Designing a nanobody against Yersinia FliS

A tyrosine on a helix of FliS, the flagellar export chaperone of Yersinia, sits among hydrophobic and charged side chains at the site this nanobody faces. All structures and binding outcomes here are computed predictions; none comes from an experiment.

Target sequence: MYNDISQVPYGEIDTISQIVAASPKQLMLTLFSHLTDELIKAKGHIINQRYIHKARSINKCIDILNVMTSSLNFDGDSELATMFSKIYDYCVYRLYDASAKLSVDLITEVETVLQPLHLAWYEIREE

Starting nanobody: QVQLVESGGGLVQAGGSLRLSCAASGITVSDYNMAWYRQDPGKQRALVARIVVVDITIYDDSVKGRFTISRDNAKNTVHLQMNSLKPEDTAVYYCNAEDIKSKVEYWGQGTQVTVSS

Predicted complex (target, then binder):
């Protein structure tokens, strides 16, 4: 079933279920896009001292990372899946640290760590 | 007992290069976040470069394109290649090891880098 991705609301898990009919690549790119948006929001909330909103944005980031982790397929390319799992787990630990320390720099680190993976999904050809 | 021992500092003219080394014992460098920090007189230590999970590297904006962090797992050593050095790079440089889960950190003794014009 075809979904028009331009109609998906930002940042909602239930709107992600509306995209499930799309390809696995498109799902992952949407998850990365939402993750990036929430990371940016979390930095803005820290800068503007909106700590309840910061906690909500950080929690959404962690939920998205957990979804990405649970979507990994270790049966095929287990070395690649293990590498992604390590990176996602690192980001979760760092986000807890960033939240406790109110650190924009640690959130920027998480963005830097995730960027190669995000770019790798853009390069995947769908069959 | 964990030890981090820095070497390779010294005096160099602007535009020159230095290679800092951090020899680790009591930890395996591939299991830790390894970093180089700098300390200016009267200031707190500031991150220069970090090498993290799966050898992803992170740099302070002021050193991007000039400095390269790397690790040699066989020698249990971390390096900072410092090229195109500027007088502003003058500082004491420290090796740091961090366990991301426990948040335990280890520090070296520091090595002086001095860049003259």
């Amino acid at each position: 079933m075809y979904n028009d991705i331009s109609q998906v609301p930002y940042g909602e898990i239930d709107t992600i279920s509306q995209i499930v009919a799309a390809s696995p690549k498109q799902l992952m790119l949407t998850l990365f896009s939402h993750l990036t948006d929430e990371l940016i929001k979390a930095k803005g909330h820290i800068i503007n001292q909106r700590y309840i909103h910061k906690a909500r944005s950080i929690n959404k980031c962690i939920d998205i990372l957990n979804v990405m982790t649970s979507s990994l397929n270790f049966d095929g390319d287990s070395e690649l899946a293990t590498m992604f799992s390590k990176i996602y787990d690192y980001c979760v630990y760092r986000l807890y640290d960033a939240s406790a320390k109110l650190s924009v720099d640690l959130i920027t680190e998480v963005e830097t760590v995730l960027q190669p993976l995000h770019l790798a999904w853009y390069e995947i050809r769908e069959e | 007992q964990v030890q981090l021992v820095e070497s390779g500092g010294g005096l160099v003219q602007a535009g020159g290069s230095l290679r800092l080394s951090c020899a680790a014992s009591g930890i395996t460098v591939s299991d830790y976040n390894m970093a180089w920090y700098r300390q200016d007189p009267g200031k707190q230590r500031a991150l220069v470069a970090r090498i993290v999970v799966v050898d992803i590297t992170i740099y302070d904006d002021s050193v991007k394109g000039r400095f390269t962090i790397s690790r040699d797992n066989a020698k249990n050593t971390v390096h900072l290649q410092m090229n195109s050095l500027k007088p502003e790079d003058t500082a004491v440089y420290y090796c740091n090891a961090e366990d991301i889960k426990s948040k335990v950190e280890y520090w070296g003794q520091g090595t002086q880098v001095t860049v003259s014009s």

Numbering runs sequentially along each chain and follows no antibody scheme. Each step mutates the incumbent, the best binder so far.

1. In CDR2, R50 forms a salt bridge with target E109 near the like-charged R94, and V54 touches target M83 and I87. How would binding shift with R50N/V54I? Prediction: It would likely weaken greatly, so the starting design stays. No reliable bound arrangement emerges. Losing the salt bridge is a plausible cause, but the two mutations cannot be separated.

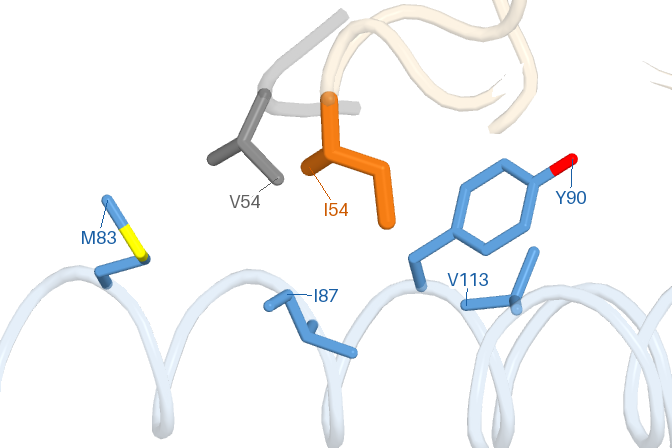
V54I beside target M83, I87, Y90 and V113, with the old side chain gray, the new one orange and target residues blue. Only one of the repeated predictions is pictured each time, with dashes for its possible hydrogen bonds; the text counts only contacts that most of the models share.

2. N33 in CDR1 rests against target Y90 and hydrogen-bonds to it. How does N33V affect the favourability of binding? Prediction: It goes up, and N33V joins the incumbent. Valine only grazes target Y90 and R94. The hydrogen bond may have been worth less than the cost of stripping water from asparagine.

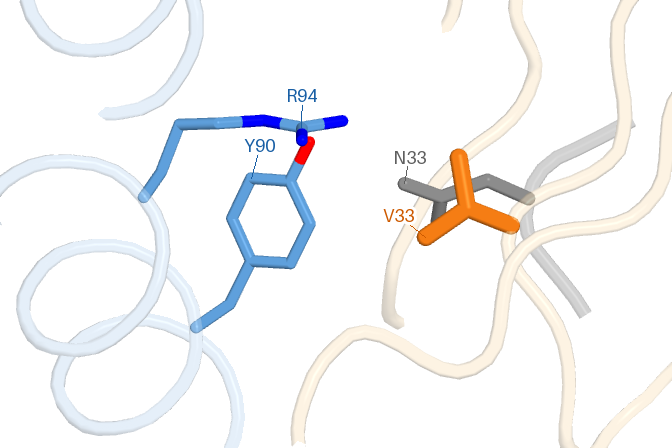
N33V beside target Y90 and R94.

3. I100 in CDR3 touches target Y90, Y93 and R94. Would I100F make a stronger or weaker binder? Prediction: Neither, so the incumbent stays. The ring keeps both tyrosines but loses R94, while binder K101 pairs with target D89 and binder K103 leans on target D97. The gains and the loss may cancel.

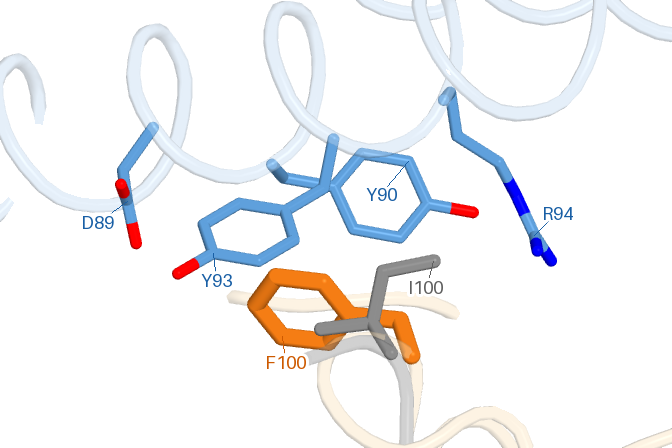
I100F beside target D89, Y90, Y93 and R94.

4. V52 in CDR2 lies against target Y90. Is V52T tolerated without loss of affinity? Prediction: No, much affinity is lost, and the mutation is dropped. Threonine still meets Y90, but binder V53 leaves target K86, I87 and Y90, as binder V54 picks up K86. In this setting, the hydroxyl may shift the loop unfavourably.

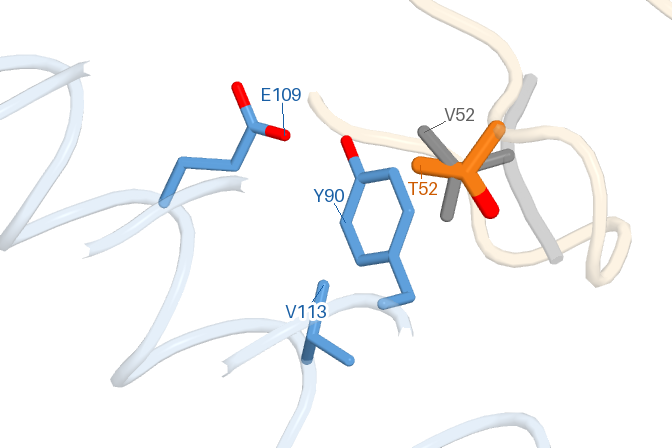
V52T beside target Y90, E109 and V113.

5. Binder K101 in CDR3 touches target Y93. Is K101I bad news for binding? Prediction: Yes, and lysine stays. Isoleucine also touches Y93, so the contacts do not explain the decline.

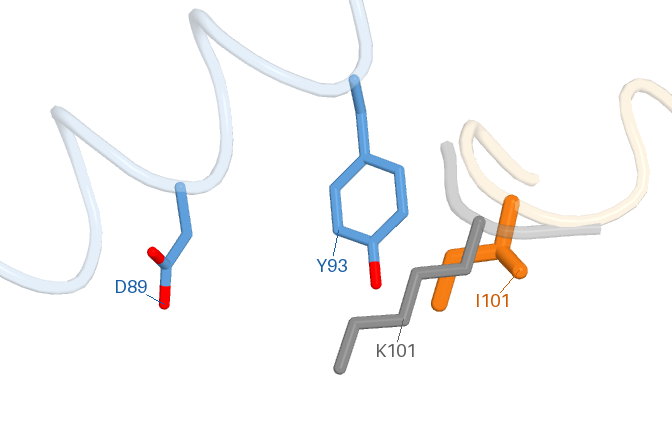
K101I beside target D89 and Y93.

6. V53 in CDR2 contacts target K86, I87 and Y90. How would binding shift with V53I? Prediction: It would likely weaken, so the incumbent stands. Isoleucine keeps K86 and I87 but loses Y90, suggesting that the extra bulk fits poorly beside the tyrosine in this loop arrangement.

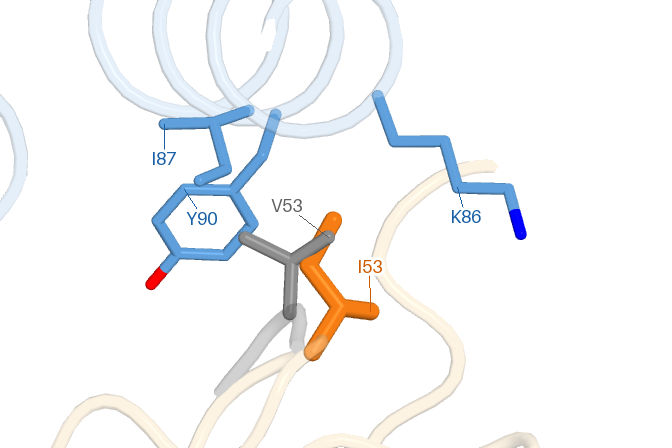
V53I beside target K86, I87 and Y90.

7. E98 in CDR3 forms a salt bridge with target R94, close to the acidic target D97. How does E98L affect the favourability of binding? Prediction: It goes down sharply, and glutamate stays. Leucine merely brushes R94, although binder I58 gains target V113. The missing charge pair probably outweighs any relief from repulsion by D97.

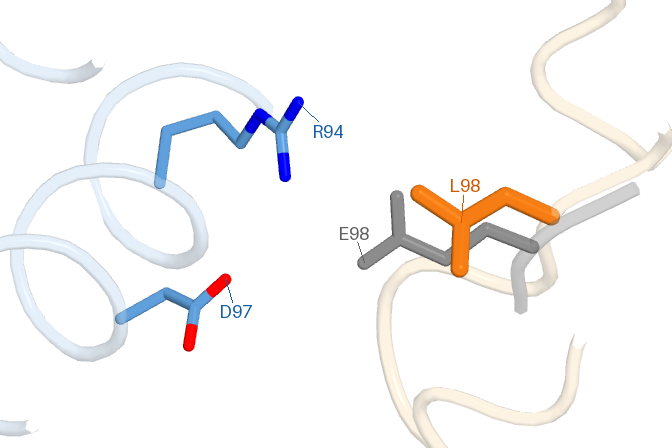
E98L beside target R94 and D97.

8. I56 in CDR2 sits against target I87 and V113. Is I56T tolerated without loss of affinity? Prediction: Yes, affinity even improves, and I56T is carried forward. Threonine keeps only V113, while binder V53 gains that same residue and binder K103 settles against target D97. A smaller side chain may let its neighbours seat better.

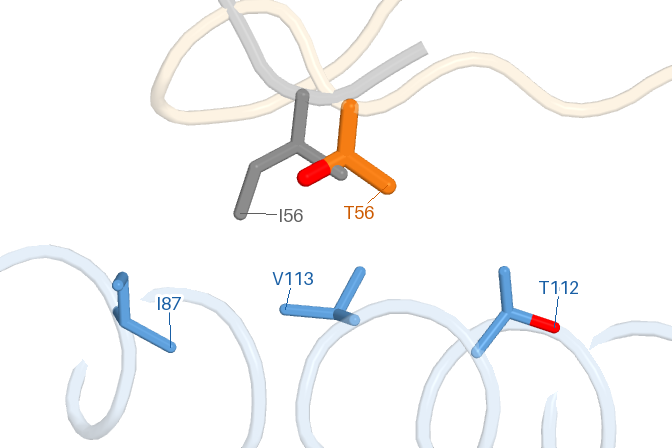
I56T beside target I87, T112 and V113.

9. Binder E98 still pairs with target R94 near D97. Is E98S bad news for binding? Prediction: Yes, very bad, and it is discarded. Serine makes no lasting contact, and binder K103 loses its packing against target D97. New contacts from binder I100 to target Y93 and binder K101 to target D89 do not compensate. With both leucine and serine faring poorly, the negative charge seems to be what matters.

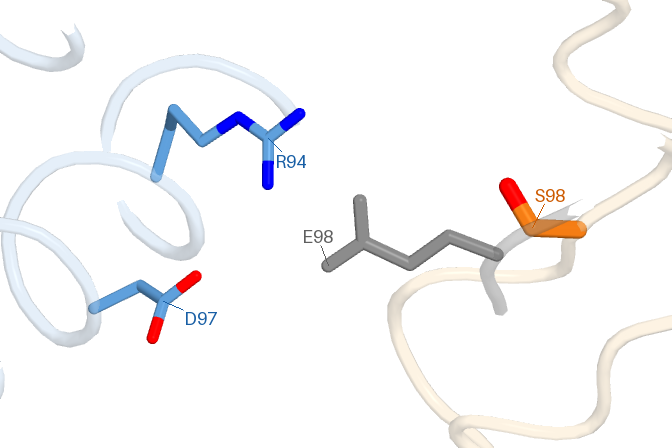
E98S beside target R94 and D97.

10. I58 in CDR2 rests on target E109. Would I58H make a stronger or weaker binder? Prediction: Weaker, so isoleucine stays. Histidine finds no stable partner, the binder's E98 salt bridge breaks, and binder V53 and K103 lose packing. Binder V52, I100 and K101 gain contacts with target E109, Y93 and D89, respectively. Isoleucine may help position both loops.

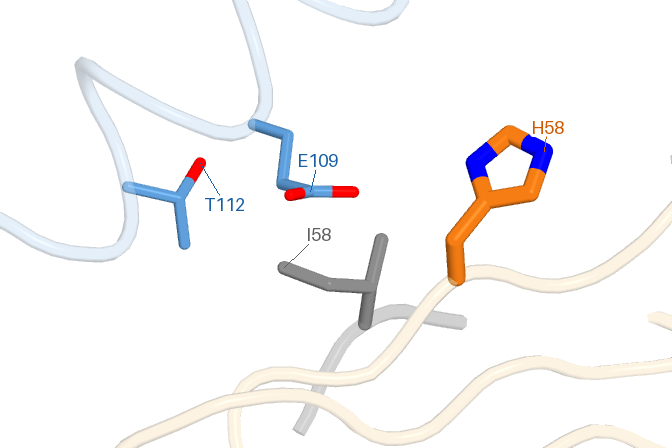
I58H beside target E109 and T112.

11. Binder V52 touches target Y90, and binder I100 touches target Y90 and R94. How would binding shift with V52T/I100F? Prediction: It would probably strengthen, and both mutations enter the incumbent. T52 meets target Y90 and E109, and F100 meets target Y90 and Y93. Binder V54 gains target Y90 and V113, while binder V53 gives up target K86, I87 and V113 but holds Y90. Singly, V52T is very harmful and I100F neutral, so they may cooperate. Those steps precede I56T, however, which could also contribute.

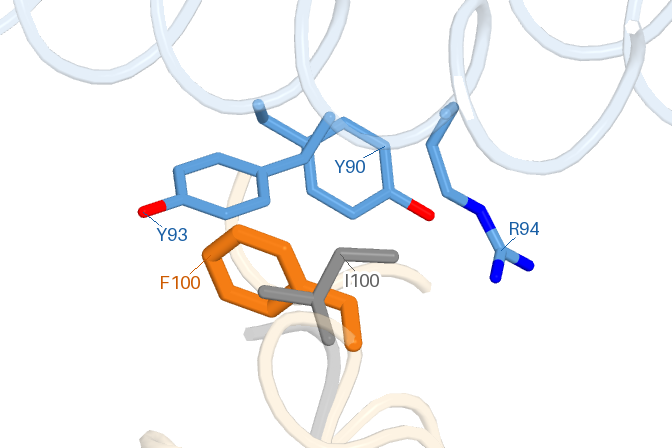
I100F beside target Y90, Y93 and R94.

12. Binder V53 now touches only target Y90, and binder T56 lies on target T112 and V113. How does V53I/T56W affect the favourability of binding? Prediction: It drops steeply, and neither mutation is kept. Both positions retain their partners, tryptophan adds target P116, and binder K101 pairs with target D89. Yet binder T52 loses target E109, and binder V54 loses target Y90. The added bulk may displace CDR2.

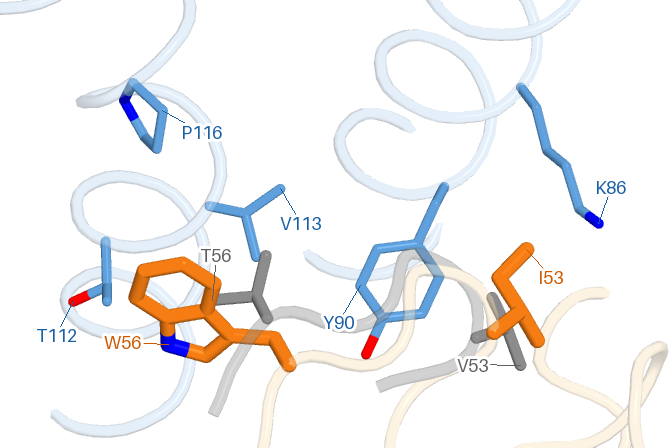
V53I/T56W beside target K86, Y90, T112, V113 and P116.

13. Binder T52 contacts target Y90 and E109. Would T52D make a stronger or weaker binder? Prediction: Much weaker, so threonine stays. Aspartate keeps only Y90. Binder T56 loses target T112 and the binder's E98 salt bridge breaks, though binder K101 pairs with target D89. Repulsion from E109 and the cost of burying a charge are likely reasons.

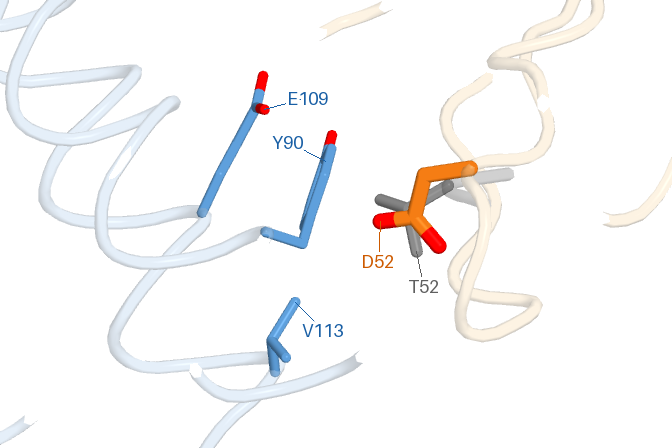
T52D beside target Y90, E109 and V113.

14. Binder V53 still rests on target Y90. Is V53I alone tolerated in this incumbent? Prediction: Yes, with affinity about unchanged, and the incumbent stays. Isoleucine adds target K86, while binder V54 loses Y90. Unlike in step 6, isoleucine holds Y90, which may explain the tolerance. This points to T56W, alone or in combination, as the trouble in step 12.

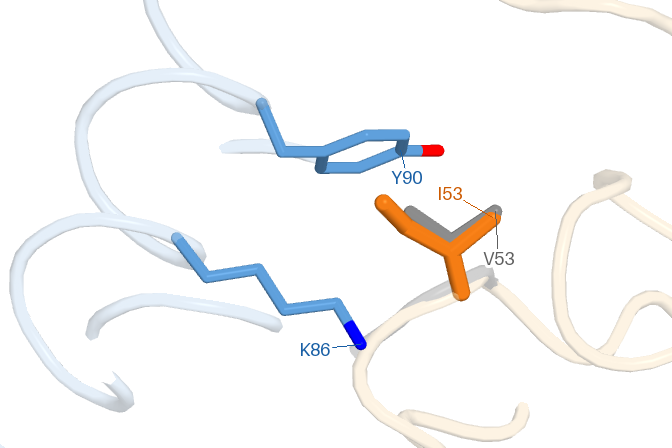
V53I beside target K86 and Y90.

15. Binder F100 lies against target Y90 and Y93. Is F100G bad news for binding? Prediction: Yes, very bad, and phenylalanine stays. Glycine scarcely reaches Y93, though binder E98 gains a salt bridge with target K101. Removing the side chain probably leaves the tyrosines uncovered and loosens CDR3.

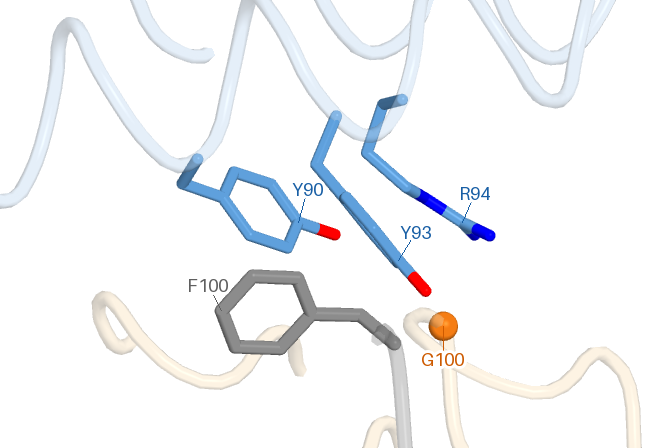
F100G beside target Y90, Y93 and R94.

16. Binder R50 pairs with target E109 near R94, and binder F100 covers target Y90 and Y93. How would binding shift with R50L/F100R? Prediction: It would likely weaken greatly, so the incumbent stands. The complex is too uncertain to assign contacts. Losing the salt bridge or placing a positive charge near target R94 could each be responsible.

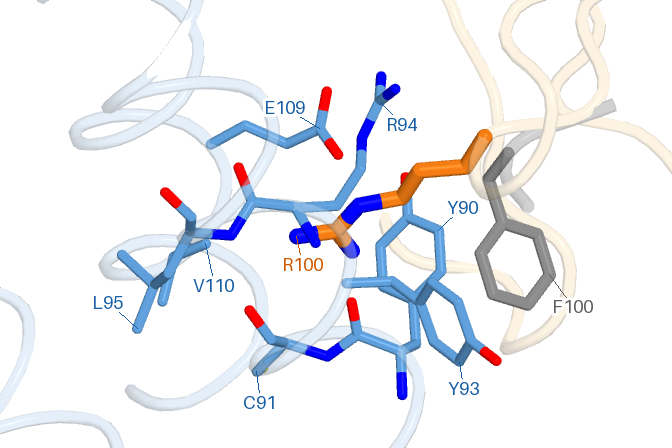
F100R, laid onto the earlier design's pose, beside target residues including Y90, Y93, R94 and E109.

The best design is the incumbent from step 11, carrying N33V/V52T/I56T/I100F. It is predicted to bind far better than the start, with a confidently modelled interface.

Final nanobody: QVQLVESGGGLVQAGGSLRLSCAASGITVSDYVMAWYRQDPGKQRALVARITVVDTTIYDDSVKGRFTISRDNAKNTVHLQMNSLKPEDTAVYYCNAEDFKSKVEYWGQGTQVTVSS

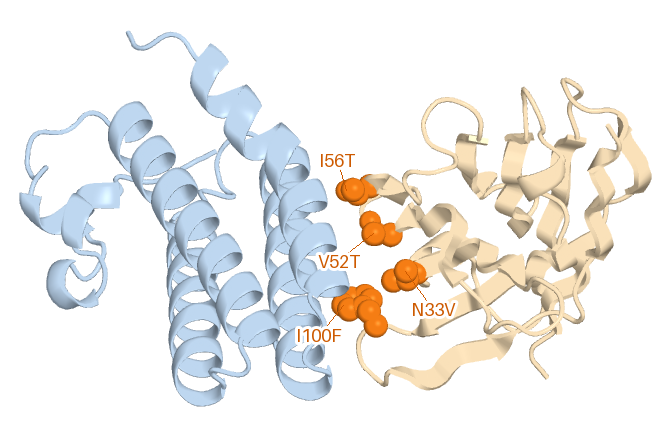
The final complex, with FliS pale blue, the nanobody pale orange and the side chains that differ from the start as orange spheres.

The predictions favour a binder that surrounds target Y90 with uncharged side chains: valines at 33, 53 and 54, and a substantial hydrophobic residue at 100, where phenylalanine also covers target Y93. They favour compact threonine at 56 against target T112 and V113, isoleucine at 58 against target E109 and T112, and lysine over isoleucine at binder position 101. Threonine at 52 is favoured only in the design that also has T56 and F100.

Around this core, the favoured design keeps salt bridges from binder E98, R50 and K103 to target R94, E109 and D97, respectively. The evidence is firmest for E98, since R50 changes only alongside other mutations and K103 is never varied. The predictions argue against removing the charge at 98, and against aspartate at 52, histidine at 58, glycine at 100 and probably tryptophan at 56.